# Substitutions at the interface of an antibody Fv and a YlxP-like protein

The target, a bacterial YlxP-like protein: MIVGLCRVELRVPMSQSLKNKRGVLKSMINRIKNRFNVSISEVAKHDDLKLASLGIVTVSCDRIYVEKLLNKVLDYIEANYIEVQLLDESIEFI

The starting antibody Fv, heavy and light variable domains: VH: EVQLVESGGGLVQPGGSLRLSCAASGFTLEEYAMNWVRQAPGKGLEWVGQILKKSEGGTTHYAESVKGRFTISRDDSKNSLYLQMNSLKTEDTAVYYCARSSRLPGLGFQYWGQGTTVTVSS VL: DIVMTQTPLSLSVTPGQPASISCKSSQSLLDESGYSGLNWVLQKPGQSPQRLIYEATNRSSGVPDRFSGSGSGTDFTLKISRVEAEDVGVYYCMQTYSLPTFGQGTKLEIK

Here is the predicted structure of the unmutated complex.
């Protein structure tokens, strides 16, 4: 059993309010949940006007599959959410 | 996990040539600009050059000390980066690292390889 | 080329004590959005370089909170609030505002 954990640091540079930032993130998180077999949440920086920290998790018996799936989520964010910037990411296996 | 593995280092005479490779795994090379950085024995880090991702034109840039002698290329289908070094000089002796740029400019190099050693001597 | 100047070039620190490293750039690293393209890199003995800080103040994933970066534009500082034995190595500032350049490095040793 392989558990993959992806930590992501994001910026919404055009955000002018916490309501605006949270709306962008909620829409994005919901679409990721519907498209990929992952659990995903905002886990830190909830009160920052522009920054957010996400946690993304998945499980499989195949490490390469887990790694590819988590990278596909990152690529999806970059390709489909121009208002969101990926600042830092890391993938661990537990 | 992201890995960058350099190879192709060795001993070469001044005026010779050598080709270094950097094999990438754990990410799609096509999505990133890539860099070569070197470190002479007992010295600091020196940026050698970069190649931009293909969607940004695949443009290369070089440090003045290597311009005209070194050529960076990439093969995204093999997830690999290359450094062709010609007209080598003794001052090119160093450990050579490949390094991945972050997805945005200004965020530095998030991942580095373990390095390959190039020795240029008679 | 943007010249990066570090001071000091060498530090010897008693464990548990703070350390501070200065980095100055020959021109502003500030982009149009107000972010500085200044990074801090650590090379531990016998290891490859690793990114510690990006955009002058942001810690990379897995970097302990005893490391902090500050400054903007041309003047930057890396601080370690309490130096530990595992912090030994050479610290480089690096700009990626334009074509990358490195400072000379600061060697940190335990006294």
């Amino acid at each position: 059993m392989i558990v993959g954990l992806c930590r992501v640091e994001l910026r919404v540079p055009m955000s002018q309010s916490l309501k605006n930032k949270r709306g962008v993130l909620k829409s994005m998180i919901n679409r990721i949940k519907n498209r990929f077999n992952v659990s995903i949440s905002e886990v830190a920086k909830h009160d920052d006007l522009k920054l957010a920290s996400l946690g993304i998790v998945t499980v499989s018996c195949d490490r390469i599959y887990v790694e590819k799936l988590l990278n596909k989520v990152l690529d999806y964010i970059e390709a489909n959410y121009i208002e969101v910037q990926l600042l830092d990411e890391s993938i661990e296996f537990i | 996990e992201v890995q960058l593995v350099e190879s192709g280092g060795g001993l070469v005479q001044p005026g010779g040539s050598l080709r270094l490779s950097c094999a990438a795994s754990g990410f799609t090379l096509e999505e990133y600009a890539m860099n070569w950085v070197r470190q002479a024995p007992g010295k600091g880090l020196e940026w050698v050059g970069q190649i931009l991702k293909k969607s940004e034109g695949g443009t290369t840039h070089y440090a003045e000390s290597v311009k005209g002698r070194f050529t960076i290329s990439r093969d995204d289908s093999k997830n690999s980066l290359y450094l062709q070094m010609n007209s080598l000089k003794t001052e090119d002796t160093a450990v050579y690292y490949c390094a991945r740029s972050s997805r945005l400019p200004g965020l530095g190099f998030q991942y580095w390889g373990q390095g390959t050693t190039v020795t240029v001597s008679s | 080329d943007i010249v990066m100047t570090q001071t000091p070039l060498s530090l010897s620190v008693t464990p548990g004590q703070p350390a501070s490293i200065s980095c100055k750039s020959s021109q502003s690293l500030l982009d149009e959005s107000g972010y500085s393209g200044l990074n801090w890199v650590l090379q531990k003995p016998g290891q490859s370089p690793q990114r510690l800080i990006y955009e002058a103040t942001n810690r990379s994933s897995g970097v302990p909170d005893r490391f902090s970066g500050s400054g903007s534009g041309t003047d930057f500082t890396l601080k370690i609030s309490r130096v530990e034995a595992e912090d030994v190595g050479v610290y480089y500032c690096m700009q990626t505002y334009s074509l990358p350049t490195f400072g000379q490095g600061t060697k940190l040793e335990i006294k």

All structures and effects on binding described here are computed, not measured. Residues are numbered sequentially along each chain, without an antibody numbering scheme.

The site spans a helix and neighbouring strands and is largely acidic. The target helix presents Glu67, Asn71, Asp75 and Glu78 to the heavy chain. A target strand running from Gln85 to Ser90 meets both antibody chains, offering the hydrophobic Leu86 and Leu87 followed by the acidic Asp88 and Glu89. On another strand, target Arg11 faces the light chain. Each round is compared with the baseline, the best design up to that point.

## The heavy chain along the Leu87 to Glu89 strand

In round 1, heavy L107G/Q110N with light S60R is thought to leave the Fv less able to bind the target. In the baseline, two CDR-H3 residues hold the strand: heavy Leu107 rests against target Leu87, and heavy Gln110 hydrogen bonds to target Asp88 and the backbone of Glu89. Light Ser60, in CDR-L2, only grazes target Asp88. The variant cannot be placed reliably, so its contacts are unknown. Glycine removes a hydrophobic side chain and asparagine shortens a polar one, either of which could loosen the hold. The starting design remains the baseline.

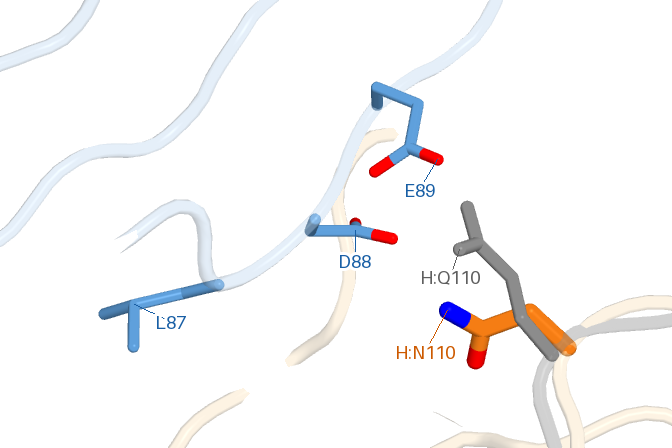
Heavy Q110N near target Leu87, Asp88 and Glu89, with the variant laid onto the earlier pose, the old side chain in gray, the new one in orange and target residues in blue. Only one of the repeated predictions is pictured each time, with dashes for its possible hydrogen bonds; the discussion ignores those that don't recur across predictions.

In round 2, heavy Y32F with light S36D produces much tighter predicted binding. Heavy Tyr32, in CDR-H1, hydrogen bonds to target Glu89, whereas phenylalanine lacks the hydroxyl and makes no lasting contact. Light position 36, in CDR-L1, has no stable contact before or after. Elsewhere, heavy Glu1 gains a salt bridge with target Arg63. These changes do not readily explain so large a gain, and neither substitution can be credited alone. Both are carried forward.

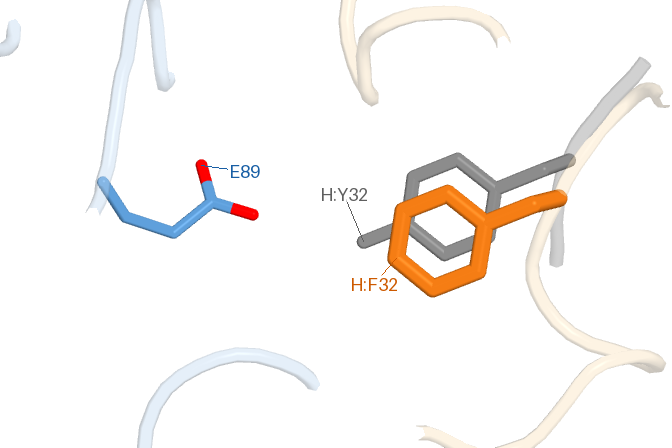
Heavy Y32F beside target Glu89.

## CDR-H3 between helix and strand

In round 3, the heavy F27Y/R103T variant, modelled with the target, is seemingly a much weaker binder. Heavy Phe27, in CDR-H1, merely brushes target Asn71. Heavy Arg103, in CDR-H3, links helix and strand, lying against target Leu74, Glu78 and Leu86 and forming salt bridges with Asp75, Glu78 and Glu89. No dependable pose emerges for the variant, but a short, neutral threonine is unlikely to replace that network, making it the likelier cause. The baseline is unchanged.

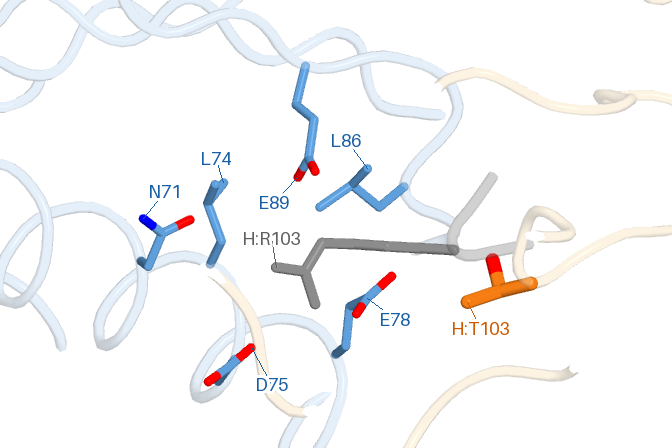
Heavy R103T among target Leu74, Asp75, Glu78, Leu86 and Glu89.

In round 4, heavy L107K with light Y35F/S60R makes for a much worse predicted binder. Heavy Leu107, which covers target Leu87, gives way to a charged residue. Light Tyr35, which lies against target Arg11 from CDR-L1, loses its hydroxyl, and light Ser60 becomes bulky at the fringe of target Asp88. Lysine may suit the hydrophobic patch poorly, although the variant's pose is too uncertain to show this. None of the substitutions is kept.

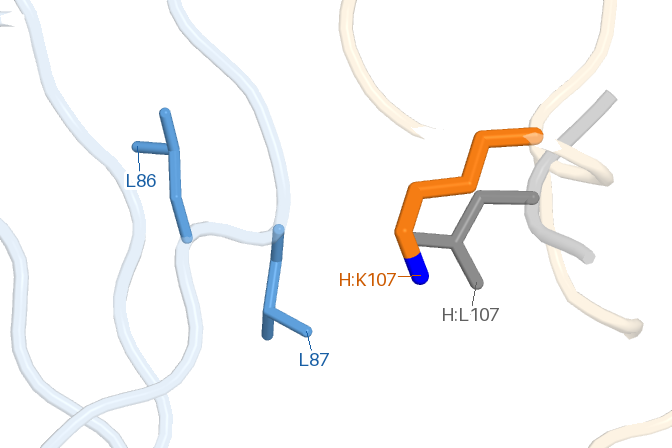
Heavy L107K beside target Leu86 and Leu87.

## Around target Asp75 and Asp88

In round 5, heavy E31N with light N58R is predicted to leave the Fv better able to bind. Heavy Glu31, in CDR-H1, holds its negative charge close to target Asp75 and Glu78. Asparagine is neutral and hydrogen bonds to Asp75, plausibly turning repulsion into attraction. In CDR-L2, light Asn58 has no stable contact, while arginine reaches target Leu51 and Leu87, albeit near the like charge of target Lys45. Heavy Glu1 loses its salt bridge with target Arg63. Either substitution may contribute, and both enter the baseline.

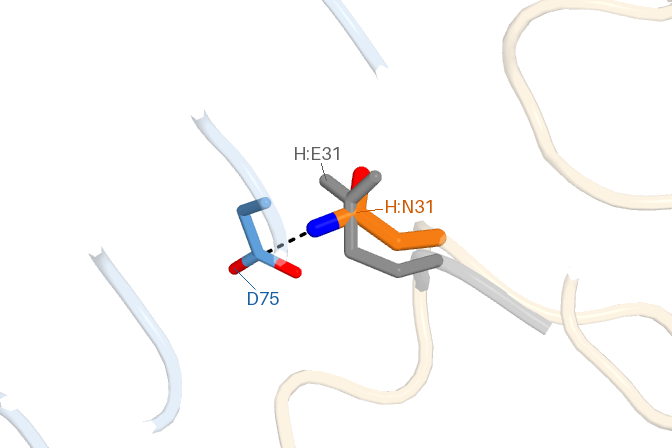
Heavy E31N beside target Asp75.

In round 6, heavy F109P/Q110K with light S33E produces tighter computed binding. Heavy Lys110 replaces the glutamine's hydrogen bond to target Asp88 with a salt bridge and also bonds to the backbone of target Glu89, a good chemical match for this acidic stretch. Light Glu33, in CDR-L1, hydrogen bonds to target Gln85, where serine had no steady partner. Heavy position 109, in CDR-H3, makes no lasting contact in either form. The salt bridge from heavy Glu1 to target Arg63 returns, while light Arg58 slips off target Leu87. All three substitutions are carried forward, their separate shares unknown.

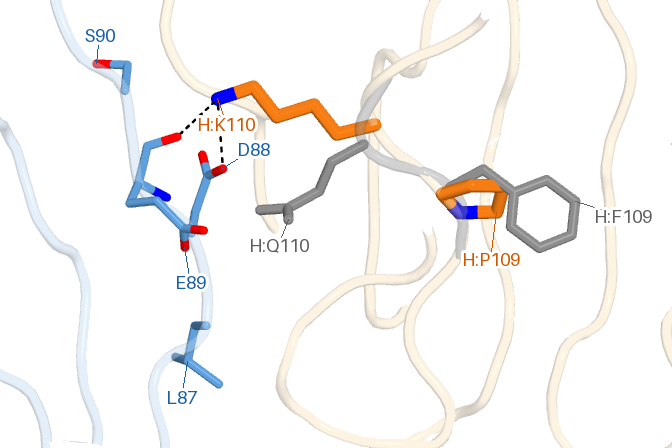
Heavy F109P/Q110K along target Leu87, Asp88, Glu89 and Ser90.

In round 7, the variant with heavy K110N and light S61K appears in the modelled complex to be a much weaker binder. Heavy Asn110 scarcely reaches target Asp88, giving up the lysine's salt bridge and its bond to the Glu89 backbone. In CDR-L2, light Lys61 keeps the serine's backbone hydrogen bond to target Asp88 and leans on Arg7 and Asp88, but loses the bond to target Ser90. Light Glu33 also releases target Gln85. The added packing apparently cannot offset the lost polar contacts, and the baseline stands.

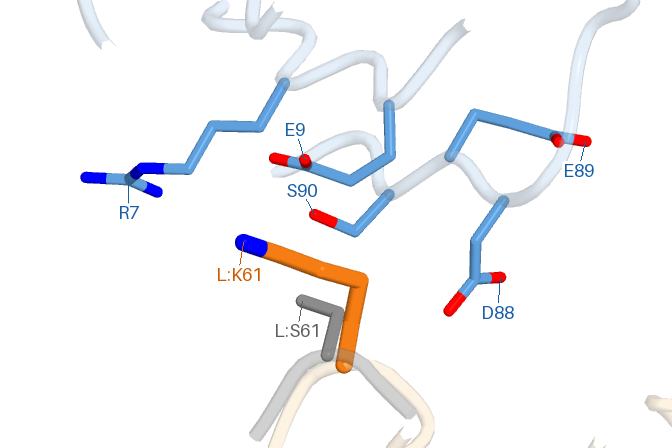
Light S61K near target Arg7, Glu9, Asp88 and Ser90.

In round 8, heavy N31H with light S60R/S61V is expected to make for a much worse binder. Heavy His31 loses the hydrogen bond to target Asp75, and light Arg60, despite its charge, only skims target Asp88, as serine did. Light Val61 retains the backbone bond to target Asp88 but trades the Ser90 hydrogen bond for packing against target Arg7, Asp88 and Ser90. Heavy Lys110 gains a salt bridge with target Glu89 as heavy Arg103 loses its own, along with its packing on Glu78. Light Glu33 again loses its bond to target Gln85. With disruption this widespread, no single cause stands out, and the variant is dropped.

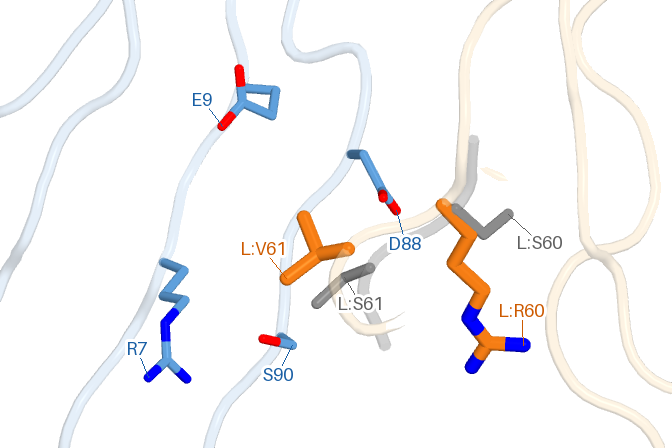
Light S60R/S61V near target Arg7, Glu9, Asp88 and Ser90.

## Around target Arg11, Gln85 and Leu86

In round 9, heavy L107V with light Y35Q is predicted to leave the Fv less able to bind. The shorter heavy Val107 hardly meets target Leu87. Light Gln35 still lies against target Arg11 and even adds a hydrogen bond, but it lacks the aromatic face that can favor an arginine neighbour. Heavy Arg103 also loses its salt bridge with target Glu89. Poorer packing at either substituted position may outweigh the new bond. Neither change is retained.

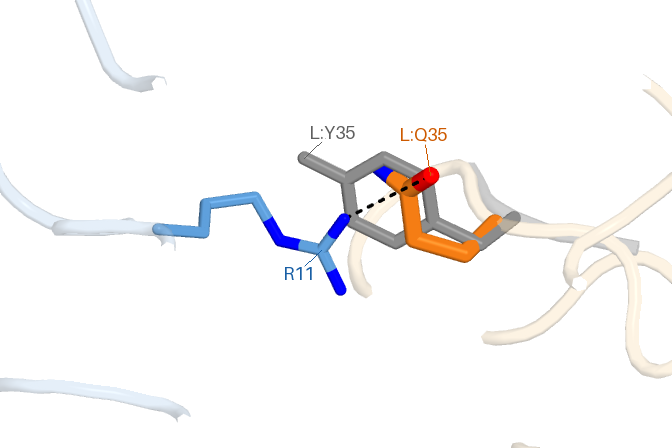
Light Y35Q beside target Arg11.

In round 10, heavy G26L/R103L with light E33T produces much looser predicted binding. Heavy Leu103 keeps only the packing against target Leu86 and cannot form the arginine's salt bridges. In CDR-H1, heavy Leu26 touches target Glu67 and Lys68 in place of the glycine's backbone hydrogen bond to Asn71. Light Thr33 no longer holds target Gln85. Heavy Tyr111 gains a hydrogen bond to target Glu89, but heavy Glu1 parts from target Arg63 and heavy Asn31 loses its bond to target Asp75. Hydrophobic contact seems a poor exchange for polar pairing along this helix, and the baseline is kept.

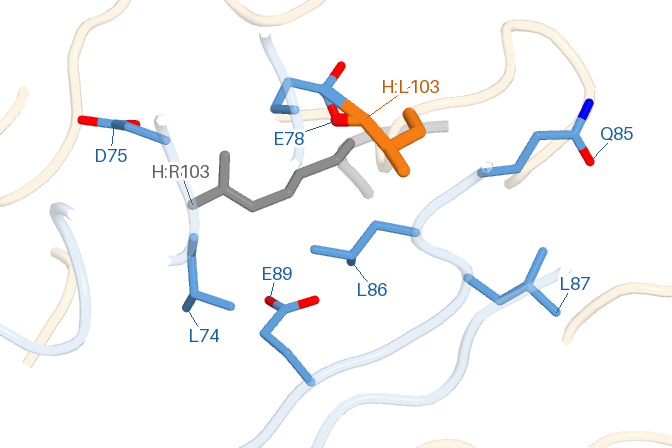
Heavy R103L among target Leu74, Asp75, Glu78, Leu86 and Glu89.

In round 11, the light Y35G/R59K variant is, as modelled, a weaker binder. Light Gly35 has no side chain to set against target Arg11, and light Arg58 now sits near that like charge. Light position 59, in CDR-L2, makes only glancing contact with target Asp88 as either residue. Loss of the tyrosine's packing is thus the more plausible cause. The baseline does not change.

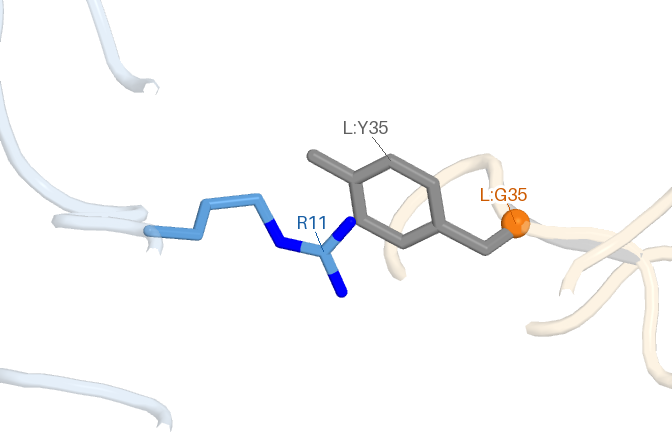
Light Y35G beside target Arg11.

In round 12, heavy S101T with light E33D makes for a worse predicted binder. Heavy position 101, in CDR-H3, has no persistent contact either way. Light Asp33 preserves the charge but is one methylene shorter and loses the hydrogen bond to target Gln85, while light Arg58 again approaches target Arg11. Reach may therefore matter at light position 33, although an indirect effect of the threonine is possible. Both substitutions are set aside.

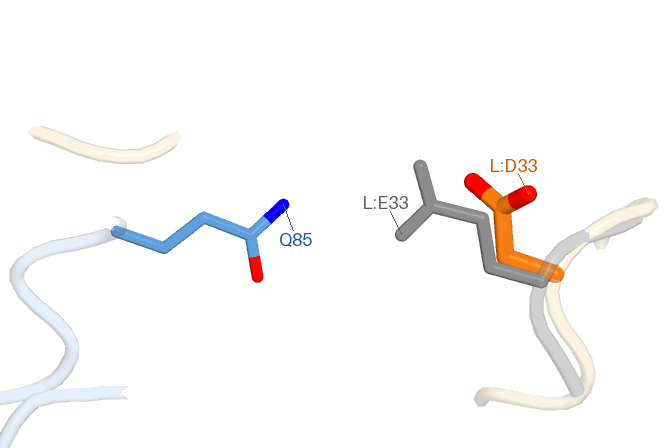
Light E33D beside target Gln85.

## The target helix and CDR-L1

In round 13, heavy R103K with light E33T/R58F is expected to leave the Fv far less able to bind. Heavy Lys103 stays positive but packs and pairs only with target Glu78, suggesting that arginine's broad guanidinium group serves this acidic cluster better than a single amine. Light Thr33 loses the bond to target Gln85, and heavy Glu1 its salt bridge with target Arg63. Light Phe58 still rests on target Leu51 and removes the like charge near Lys45, evidently without making up the difference. The baseline stays.

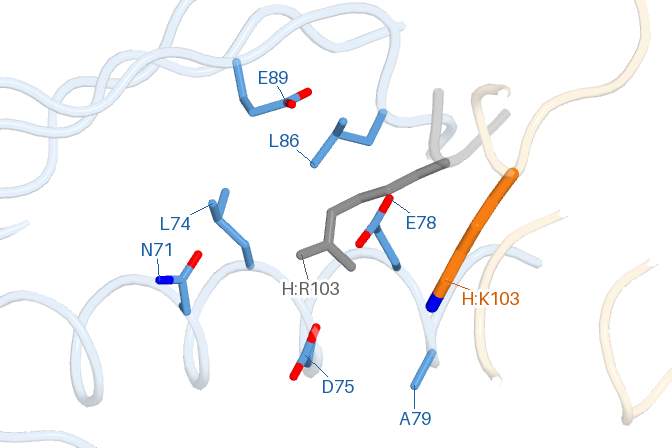
Heavy R103K among target Leu74, Asp75, Glu78, Leu86 and Glu89.

In round 14, heavy N31H with light E33H/Y54K produces much looser computed binding. Light Tyr54, a framework residue, covers target Leu87 and Asp88, which lysine barely reaches. Light His33 leaves target Gln85 for Pro13 and Met14. Heavy His31 here keeps a hydrogen bond to target Asp75 and packs against it and Asn71. Nearby contacts rearrange: heavy Glu1 loses its bonds to target Arg63 and Glu67, and heavy Gly26 its bond to target Asn71, while heavy Phe27 and Arg103 take up bonds to target Glu67 and Asn71, respectively. Light Arg58 nears target Arg11. The lost aromatic packing and the rearrangement may both contribute, and nothing is carried forward.

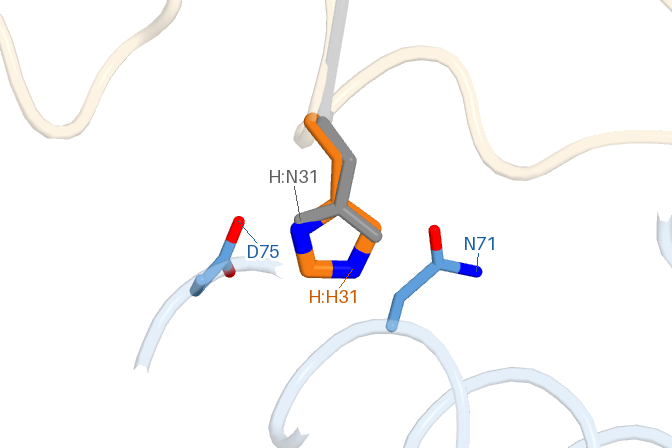
Heavy N31H near target Asn71 and Asp75, with the old binder laid onto the new pose.

In round 15, the light D31N variant, modelled in complex with the target, is seemingly a stronger binder. This CDR-L1 position makes no stable target contact as either residue, although light Arg58 regains its packing against target Leu87. Because the substitution comes alone, the gain belongs to it, but the mechanism is unclear. Removing a negative charge might ease longer-range repulsion from the acidic site or help the loop settle. The substitution is kept.

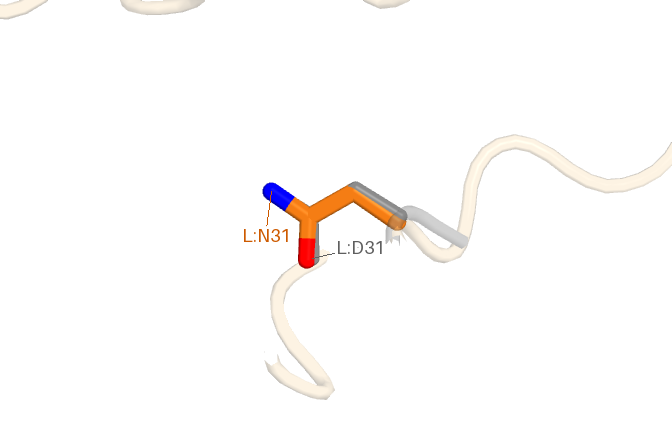
Light D31N, with no target residue close enough to be drawn.

## The interface as a whole

The best design carries heavy E31N/Y32F/F109P/Q110K and light D31N/S33E/S36D/N58R. It is predicted to bind far better than the starting Fv, and its interface is modelled with confidence.

Its sequence: VH: EVQLVESGGGLVQPGGSLRLSCAASGFTLENFAMNWVRQAPGKGLEWVGQILKKSEGGTTHYAESVKGRFTISRDDSKNSLYLQMNSLKTEDTAVYYCARSSRLPGLGPKYWGQGTTVTVSS VL: DIVMTQTPLSLSVTPGQPASISCKSSQSLLNEEGYDGLNWVLQKPGQSPQRLIYEATRRSSGVPDRFSGSGSGTDFTLKISRVEAEDVGVYYCMQTYSLPTFGQGTKLEIK

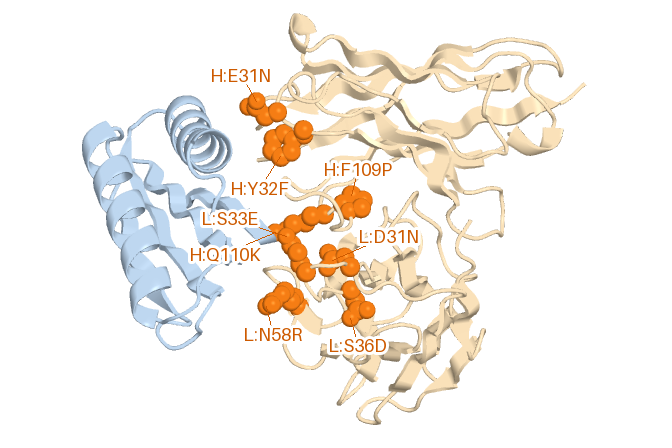
The whole final complex, with the target in pale blue, the binder in pale orange and side chains that differ from the start as orange spheres.

The predictions favor long, basic side chains placed directly against the target's acids. Heavy Arg103 is central, pairing with target Asp75, Glu78 and Glu89 while packing on Leu74 and Leu86. Every variant replacing it, even with lysine, fares much worse, though each carries other changes. Heavy Lys110 and light Arg51 pair with target Asp88, heavy Arg100 with target Glu89, and heavy Lys53 with target Glu78. The target's Arg11 and Arg63 are in turn met by acids, light Glu55 and heavy Glu1.

Around these charges, the favored polar residues are those that reach a specific partner: a neutral asparagine at heavy 31 for target Asp75, glutamate at light 33 for target Gln85, and serine at light 61 for target Ser90, with heavy Gly26 bonding through its backbone to target Asn71. Packing calls for substantial side chains, with heavy Leu107, light Tyr54 and light Arg58 over target Leu87, and light Tyr35 against target Arg11.

The predictions disfavor shortening these contact residues, putting lysine in place of heavy Leu107 or light Tyr54, leaving an acid beside target Asp75 and Glu78, and exchanging hydrogen bonds for bulk. Positive charge alone does not appear sufficient, since light S60R and S61K occur only in poorer variants. Most of these preferences are inferred from combined substitutions, while light D31N shows that a position without direct contact can also improve predicted binding.